# Shaping a minibinder against a putative lumazine-binding protein

The surface this binder covers runs across several beta strands and their neighboring loops, with a helix to one side. It offers a mix of aromatic rings, prolines, polar side chains and exposed backbone. The target is a putative lumazine-binding protein from Endozoicomonadaceae, or possibly one domain of it. Nothing here is measured: every structure and every outcome is a prediction.

The target sequence: MSELASIEQLTTDYFRSLHEGDLETIRRLYHPACMLMCGDGRDINTMTMAQYLEVVSERVPPKEAGQPLFGSVVSIDLAGSETAMVKVNSAVQPRFFEDYLTLAKEAGAWKIVAKVYRVISS

The starting minibinder, 74 residues long: SDEEIRRHPRRFIREARSIAKKARDIAESGEFTEDAVRQVVLRARNLLRNIRSFMESYGLDEGELAALLLEALR

Backbone model:
């Protein structure tokens, strides 16, 4: 499987895990040291993986809430075979997101090592 | 709500326009690399999946979807 095809599969799993609130998939896709950061032009809000997993565990999954699955890959930028940046759009109603996912390979598996995102105003 | 159901068709239109622009850029440049074509195909597949999920979530048929898309184009 090419690196591009592997990353495409990661994004499919990413959108599904968000939609389903699938903590096991999230733990598999994200590196434990991953930080999530959201900037709104005034502050940068941060979450560790432990904090993110808690947020997901405490909410009703979008699928159970009857929300449509929404996810689009905007671009995949490979730097060699072991580093990449992926821009995606995702949604958890009522919010839409633009996400930059920084990826690195660990023992042959692509991992999300940073997620920097913004909430799209309507 | 009526406001929530209308937000997704707007996003579908934006994505469709973006895909079309990318495809046109590839055609005009003449650079038909496997990576460039695969990414356009991926984006198109994602858009179709999003549309199907939207129709299922709101119980829409194709005519109702078309009406919402026409509204978003205005």

The binder meets this surface with two helices. Helix 1 lies against the target's F70, F96 and the loop around Q93. Helix 2 stretches from the target's L4 and E8, along the strand that begins at F70, to the loop at P68. Each variant is made from the best design so far, initially this starting sequence, and compared with it.

## Helix 2, from the target's helix to its P68 loop

Does N50G undermine what the starting design does well? Yes, predicted binding falls sharply. The binder's N50, midway along helix 2, rests on target F70 and hydrogen bonds to target S72 and the backbone of G71. Glycine has no side chain to do this work, and the variant cannot be placed on the target with confidence. Glycine's flexibility may also loosen the helix.

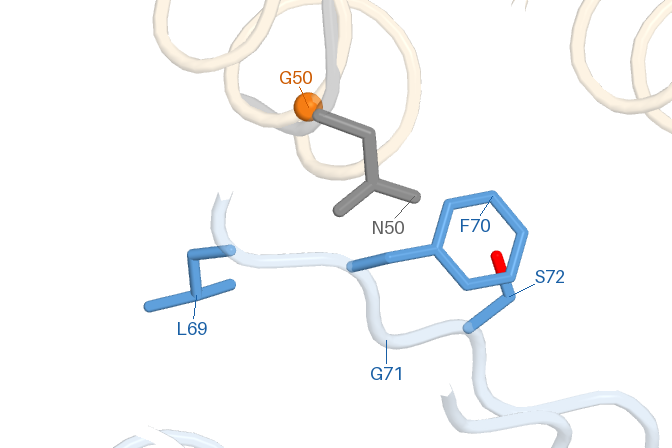
N50G is laid onto the earlier design's pose, with the old side chain in gray, the new residue in orange and target L69, F70, G71 and S72 in blue. Each close-up shows one of several predicted models, with close polar atoms joined by dashes; the text follows the consensus of the predictions, so the two can differ.

How does the L42Q variant bind compared with the starting design? Far more weakly, according to the prediction. L42, on helix 2, sits against the target's V73 and E8, where strand and helix come together. With glutamine there, no reliable binding arrangement emerges. A polar amide is probably a poor substitute for leucine beside a valine and the carbon stem of a glutamate.

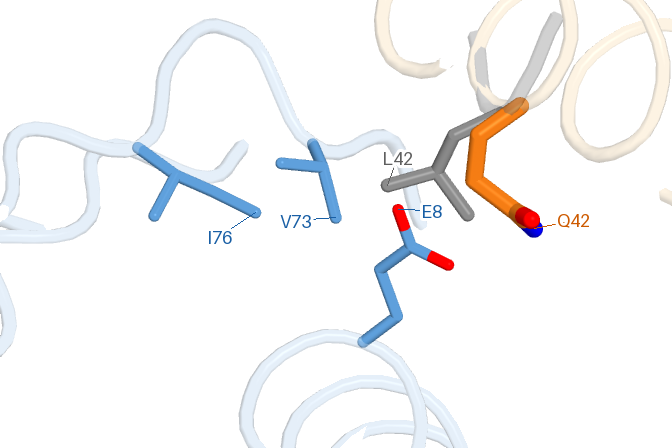
L42Q is overlaid on the earlier pose, beside target E8, V73 and I76.

Do R38H and S57M together increase binding, decrease it or leave it unchanged? They greatly decrease predicted binding. Early in helix 2, R38 touches target L4 and forms a salt bridge with target E8, while at the far end S57 touches target P68. Histidine is shorter than arginine and mostly uncharged, and methionine may crowd the proline. The variant's position on the target is uncertain, and either substitution could be responsible.

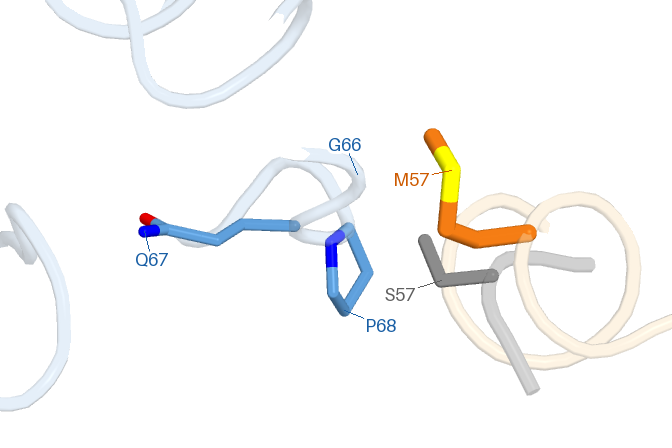
S57M is shown with target G66, Q67 and P68.

Does N50M undercut the starting design's hold on the target? Yes, the modelled hold is much weaker, with no dependable fit. Methionine favors helices and could in principle lie against target F70, but it cannot reproduce asparagine's hydrogen bonds to target G71 and S72. Taken with the glycine result, this suggests that the amide itself matters.

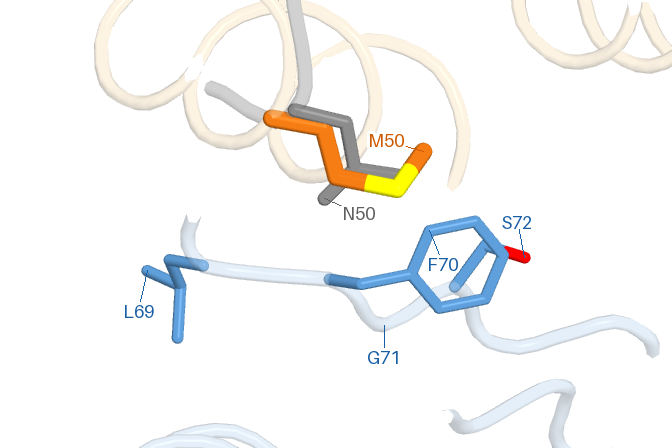
N50M is shown among target L69, F70, G71 and S72.

How does a variant with both N50D and S57L compare? It is expected to bind far more weakly, and again no convincing complex forms. Aspartate has nearly asparagine's shape, but it brings a negative charge and cannot donate a hydrogen bond, which may not suit the target backbone at G71. Leucine also adds bulk where serine meets target P68, so the loss cannot be assigned to binder position 50 alone.

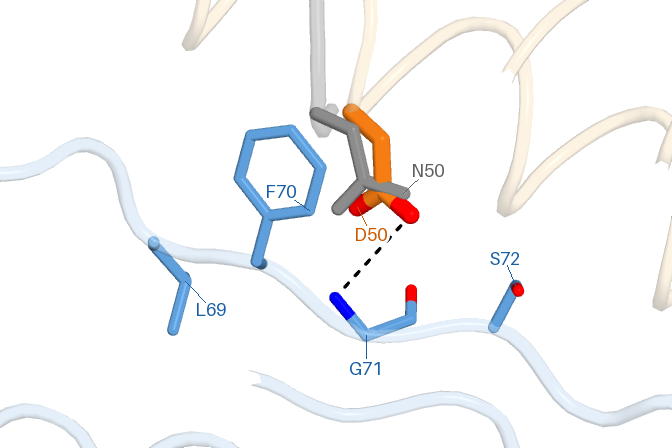
N50D appears beside target L69, F70, G71 and S72.

Is binding raised, lowered or unchanged by R43K with S53A? It is about unchanged in the prediction. On helix 2, R43 only grazes target V73 and V74, whereas K43 hydrogen bonds to the V74 backbone. A53 still touches target L69 but gives up serine's bond to that backbone and its contact with target P68.

Elsewhere, the binder's E15 engages target F70 and S72, while its F12 and F54 lose touch with target F70 and P68, respectively. These gains and losses may cancel. Neither substitution is kept, and the starting design remains the best so far.

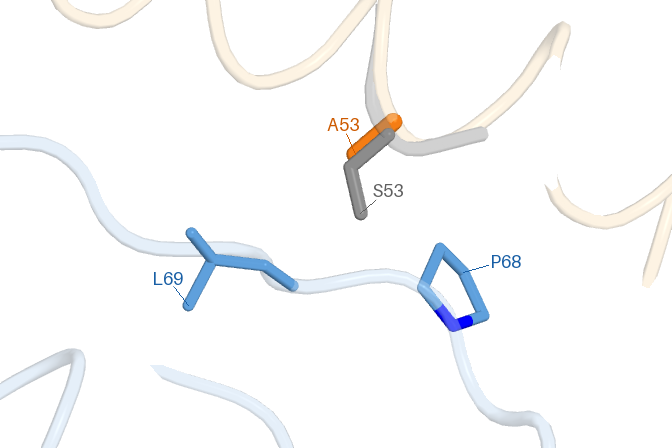
S53A is shown next to target P68 and L69.

## Around the target's P68 and Q93

Does Y58H undermine the existing interface? Yes, it is predicted to weaken it greatly. Y58, at the end of helix 2, links two target loops by leaning on P68 and hydrogen bonding to Q93. H58 makes no lasting contact with the target, probably because the smaller ring lacks the reach of tyrosine and its hydroxyl.

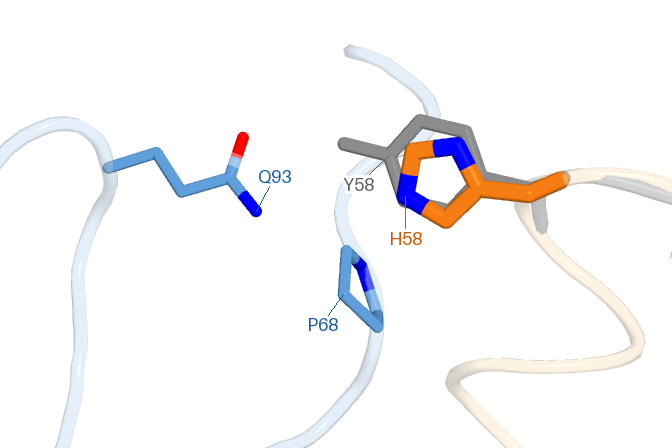
Y58H is shown with target P68 and Q93.

How does the H8Y variant bind relative to the starting design? More tightly, by prediction. H8, on helix 1, nestles against the target's P68, F70 and F96. Tyrosine keeps those contacts and adds a hydrogen bond to target Q93, while the binder's S57 gains one to the backbone of target Q67. A ring with a polar tip seems well matched to a nonpolar patch with glutamine at its rim. H8Y is carried forward.

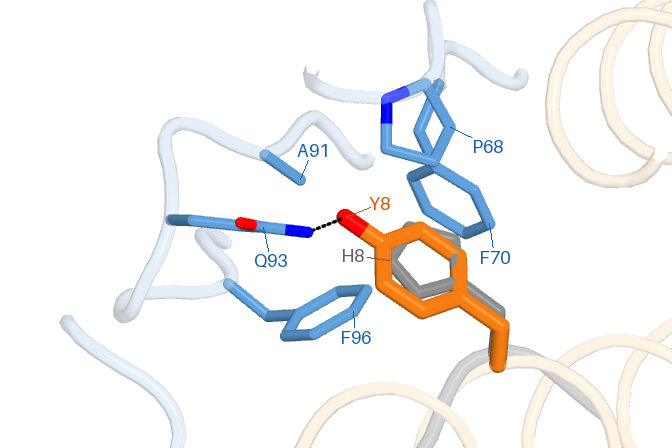
H8Y is shown among target P68, F70, A91, Q93 and F96.

Does S53D increase binding, decrease it or make no difference? Predicted binding decreases. On helix 2, aspartate still touches target L69 but loses serine's hydrogen bond to its backbone. The bonds from binder S57 to target Q67 and binder Y58 to target Q93 also go, although binder Y8 and N46 gain contacts. Since alanine loses the L69 bond without an overall penalty, albeit alongside R43K, the trouble may be aspartate's charge or size beside this loop.

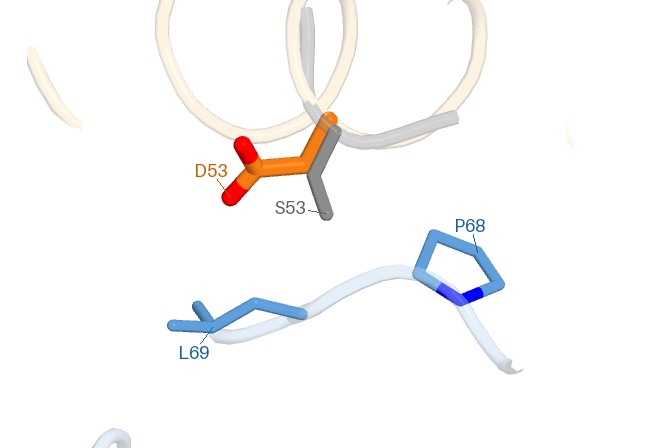
S53D appears beside target P68 and L69.

## Beside the target's S72

Does N46G detract from the best design so far? Yes, computed binding is weaker. N46, on helix 2, lies against target S72, whereas glycine merely brushes target G71. The binder's S57 also loses its bond to target Q67, and its R7 trades contact with target S122 for a bond to the I120 backbone. A gap over the strand and a more flexible helix are both plausible causes.

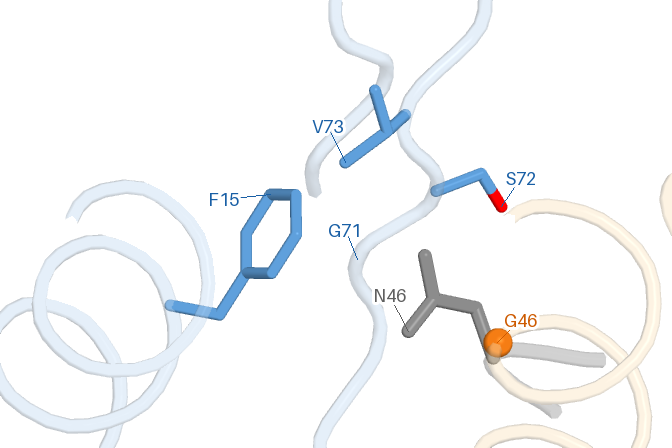
N46G is shown with target F15, G71, S72 and V73.

How does E15D compare with the best design so far? It is predicted to bind more tightly. E15, on helix 1, hardly meets target S72, but D15 hydrogen bonds to it. The charge is the same, so the shorter side chain probably just positions the carboxylate better. Bonds to the target backbone also appear, from binder R7 to I120, binder R43 to V74 and binder N46 to V73. E15D joins H8Y in the design.

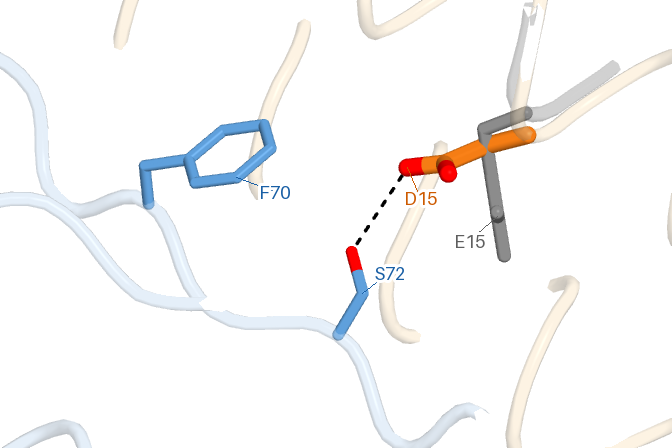
E15D is shown next to target F70 and S72.

## The two ends of helix 1's binding face

Is binding increased, decreased or unchanged by E4I with S18R? Increased, in the prediction. The binder's E4, which at this stage touches target P94, becomes an isoleucine resting on both Q93 and P94. Farther along helix 1, S18 has no stable partner, while R18 reaches across to lie on target V74 and hydrogen bond to target N89.

Some contacts are traded: binder R7 regains target S122 but loses its bond to P94, binder Q39 loses its bond to target I76, and binder R43 stops packing against target V74. Nonpolar contact with proline and arginine's long reach could each help, but their effects cannot be separated. Both substitutions are kept.

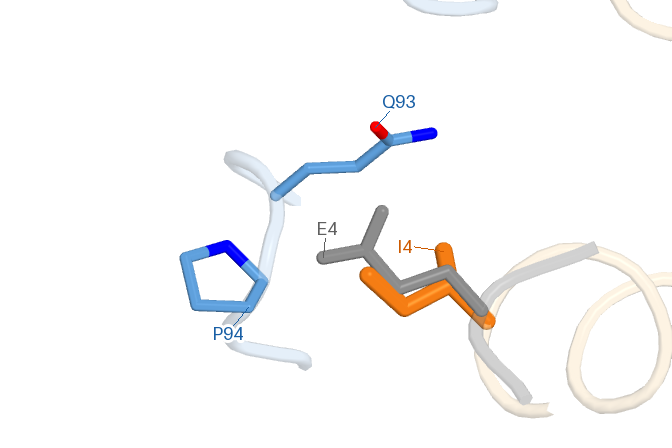
E4I is shown beside target Q93 and P94.

## Along the target's P68 to S72, and its C-terminal tail

Does R49F undermine the best design so far? Yes, it lowers predicted binding. R49, on helix 2, lies along target L69 and hydrogen bonds to the backbone of target G71. Phenylalanine might seem a natural partner for leucine, yet it finds no consistent contact. Nearby interactions shift too, with the salt bridge to target E8 passing from binder R38 to R43. The site appears to need a flexible side chain ending in a hydrogen bond donor.

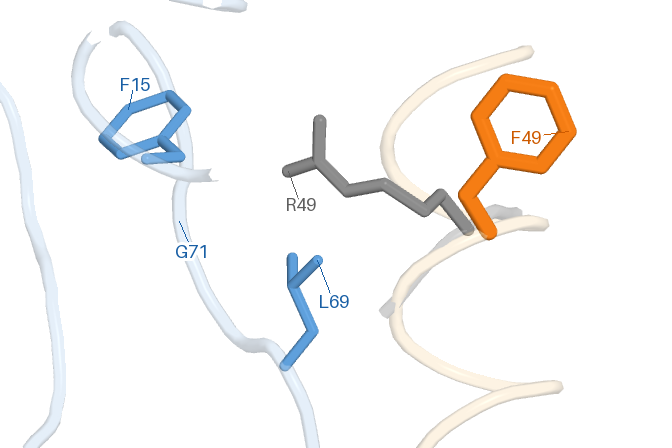
R49F is shown with target F15, L69 and G71.

How does the variant carrying R7M and R49D bind? More weakly than the best design so far, as modelled. On helix 1, M7 keeps arginine's contacts with target F96 and S122 but not its bond to the I120 backbone. D49 falls out of steady contact, and the binder's N46 and N50 lose their interactions with target S72. Either substitution may contribute, though aspartate, like phenylalanine, has no side-chain donor to offer target G71.

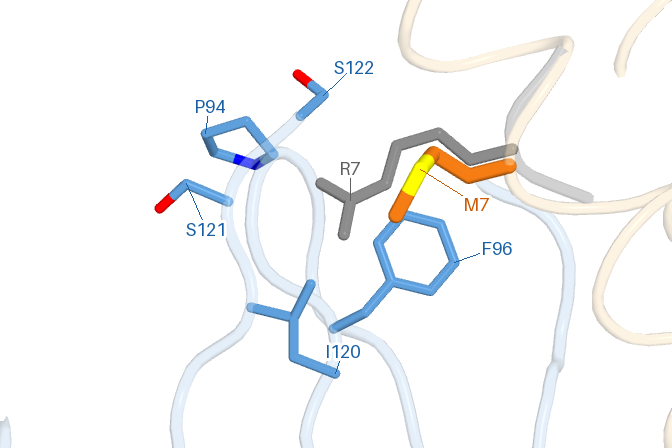
R7M is shown among target P94, F96, I120, S121 and S122.

Does F54D raise binding, lower it or leave it alone? It lowers predicted binding steeply. F54, on helix 2, rests against target P68, a familiar pairing of aromatic ring and proline. The aspartate variant has no trustworthy placement on the target. Putting a charge in this nonpolar spot is probably costly, and it might disturb the binder's own fold as well.

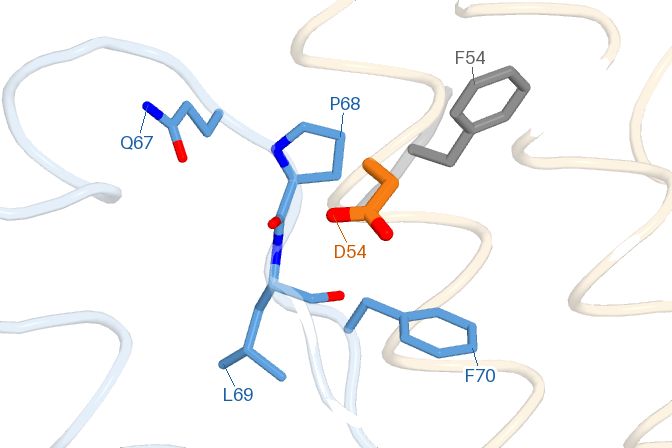
F54D is laid onto the earlier pose, near target Q67, P68, L69 and F70.

Does D15W undercut what the best design so far does well? Yes, predicted binding is much weaker. Aspartate's hydrogen bond to target S72 disappears, and tryptophan only skims target N89. The binder's R14 and R18 lose their bonds to N89, and even D35, over on helix 2, parts from target L4. The large ring may be pushing the binder out of position, and the substitution is not kept.

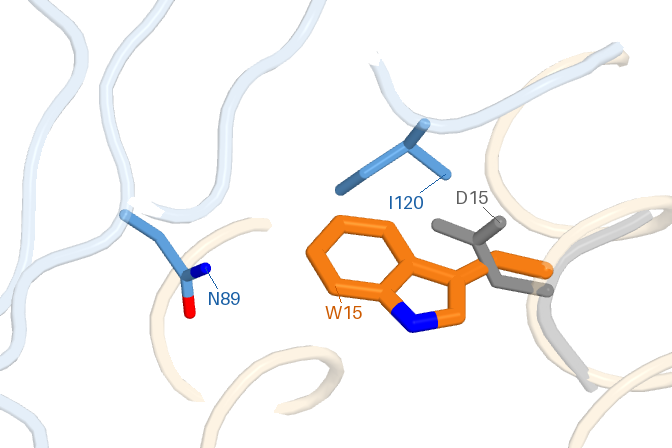
D15W is shown near target N89 and I120, with the earlier binder laid onto the new pose.

## The whole interface

The best design overall carries E4I, H8Y, E15D and S18R, all on helix 1. It is predicted to bind far better than the starting design, and its interface is modelled with confidence.

Its sequence: SDEIIRRYPRRFIRDARRIAKKARDIAESGEFTEDAVRQVVLRARNLLRNIRSFMESYGLDEGELAALLLEALR

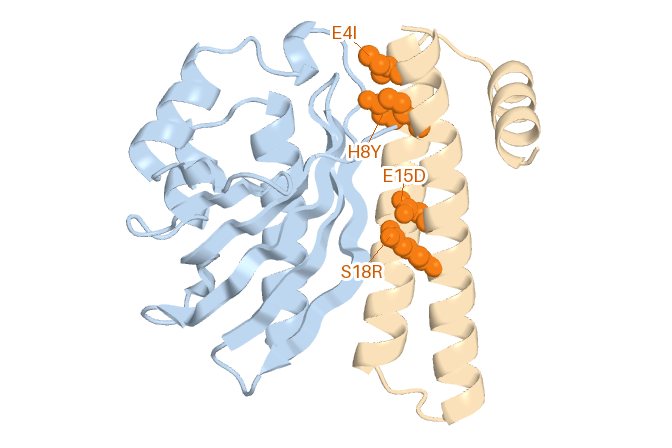
The final complex has the target in pale blue, the binder in pale orange and the side chains that differ from the start as orange spheres.

The predictions favor a binder whose helix 2 hydrogen bonds to the target's exposed backbone from L69 to V74. Asparagine at binder position 50 looks central, supported by N46 and the long donor R49, with a small, uncharged residue at 53. Nonpolar contacts flank this polar run: binder L42 against target V73, and the rings of binder F54 and Y58 against target P68.

On helix 1, they favor tyrosine at position 8, covering the target's P68, F70 and F96 while reaching Q93, and a compact aspartate at 15 for target S72. Isoleucine at binder position 4 and arginine at 18 are supported as a pair.

The choices to avoid in the binder, by the same predictions, are glycine at 46 or 50, negative charge at 53 or 54, glutamine at 42, a bulky ring at 15, and side chains that give up the hydrogen bonding at 49, 50 or 58.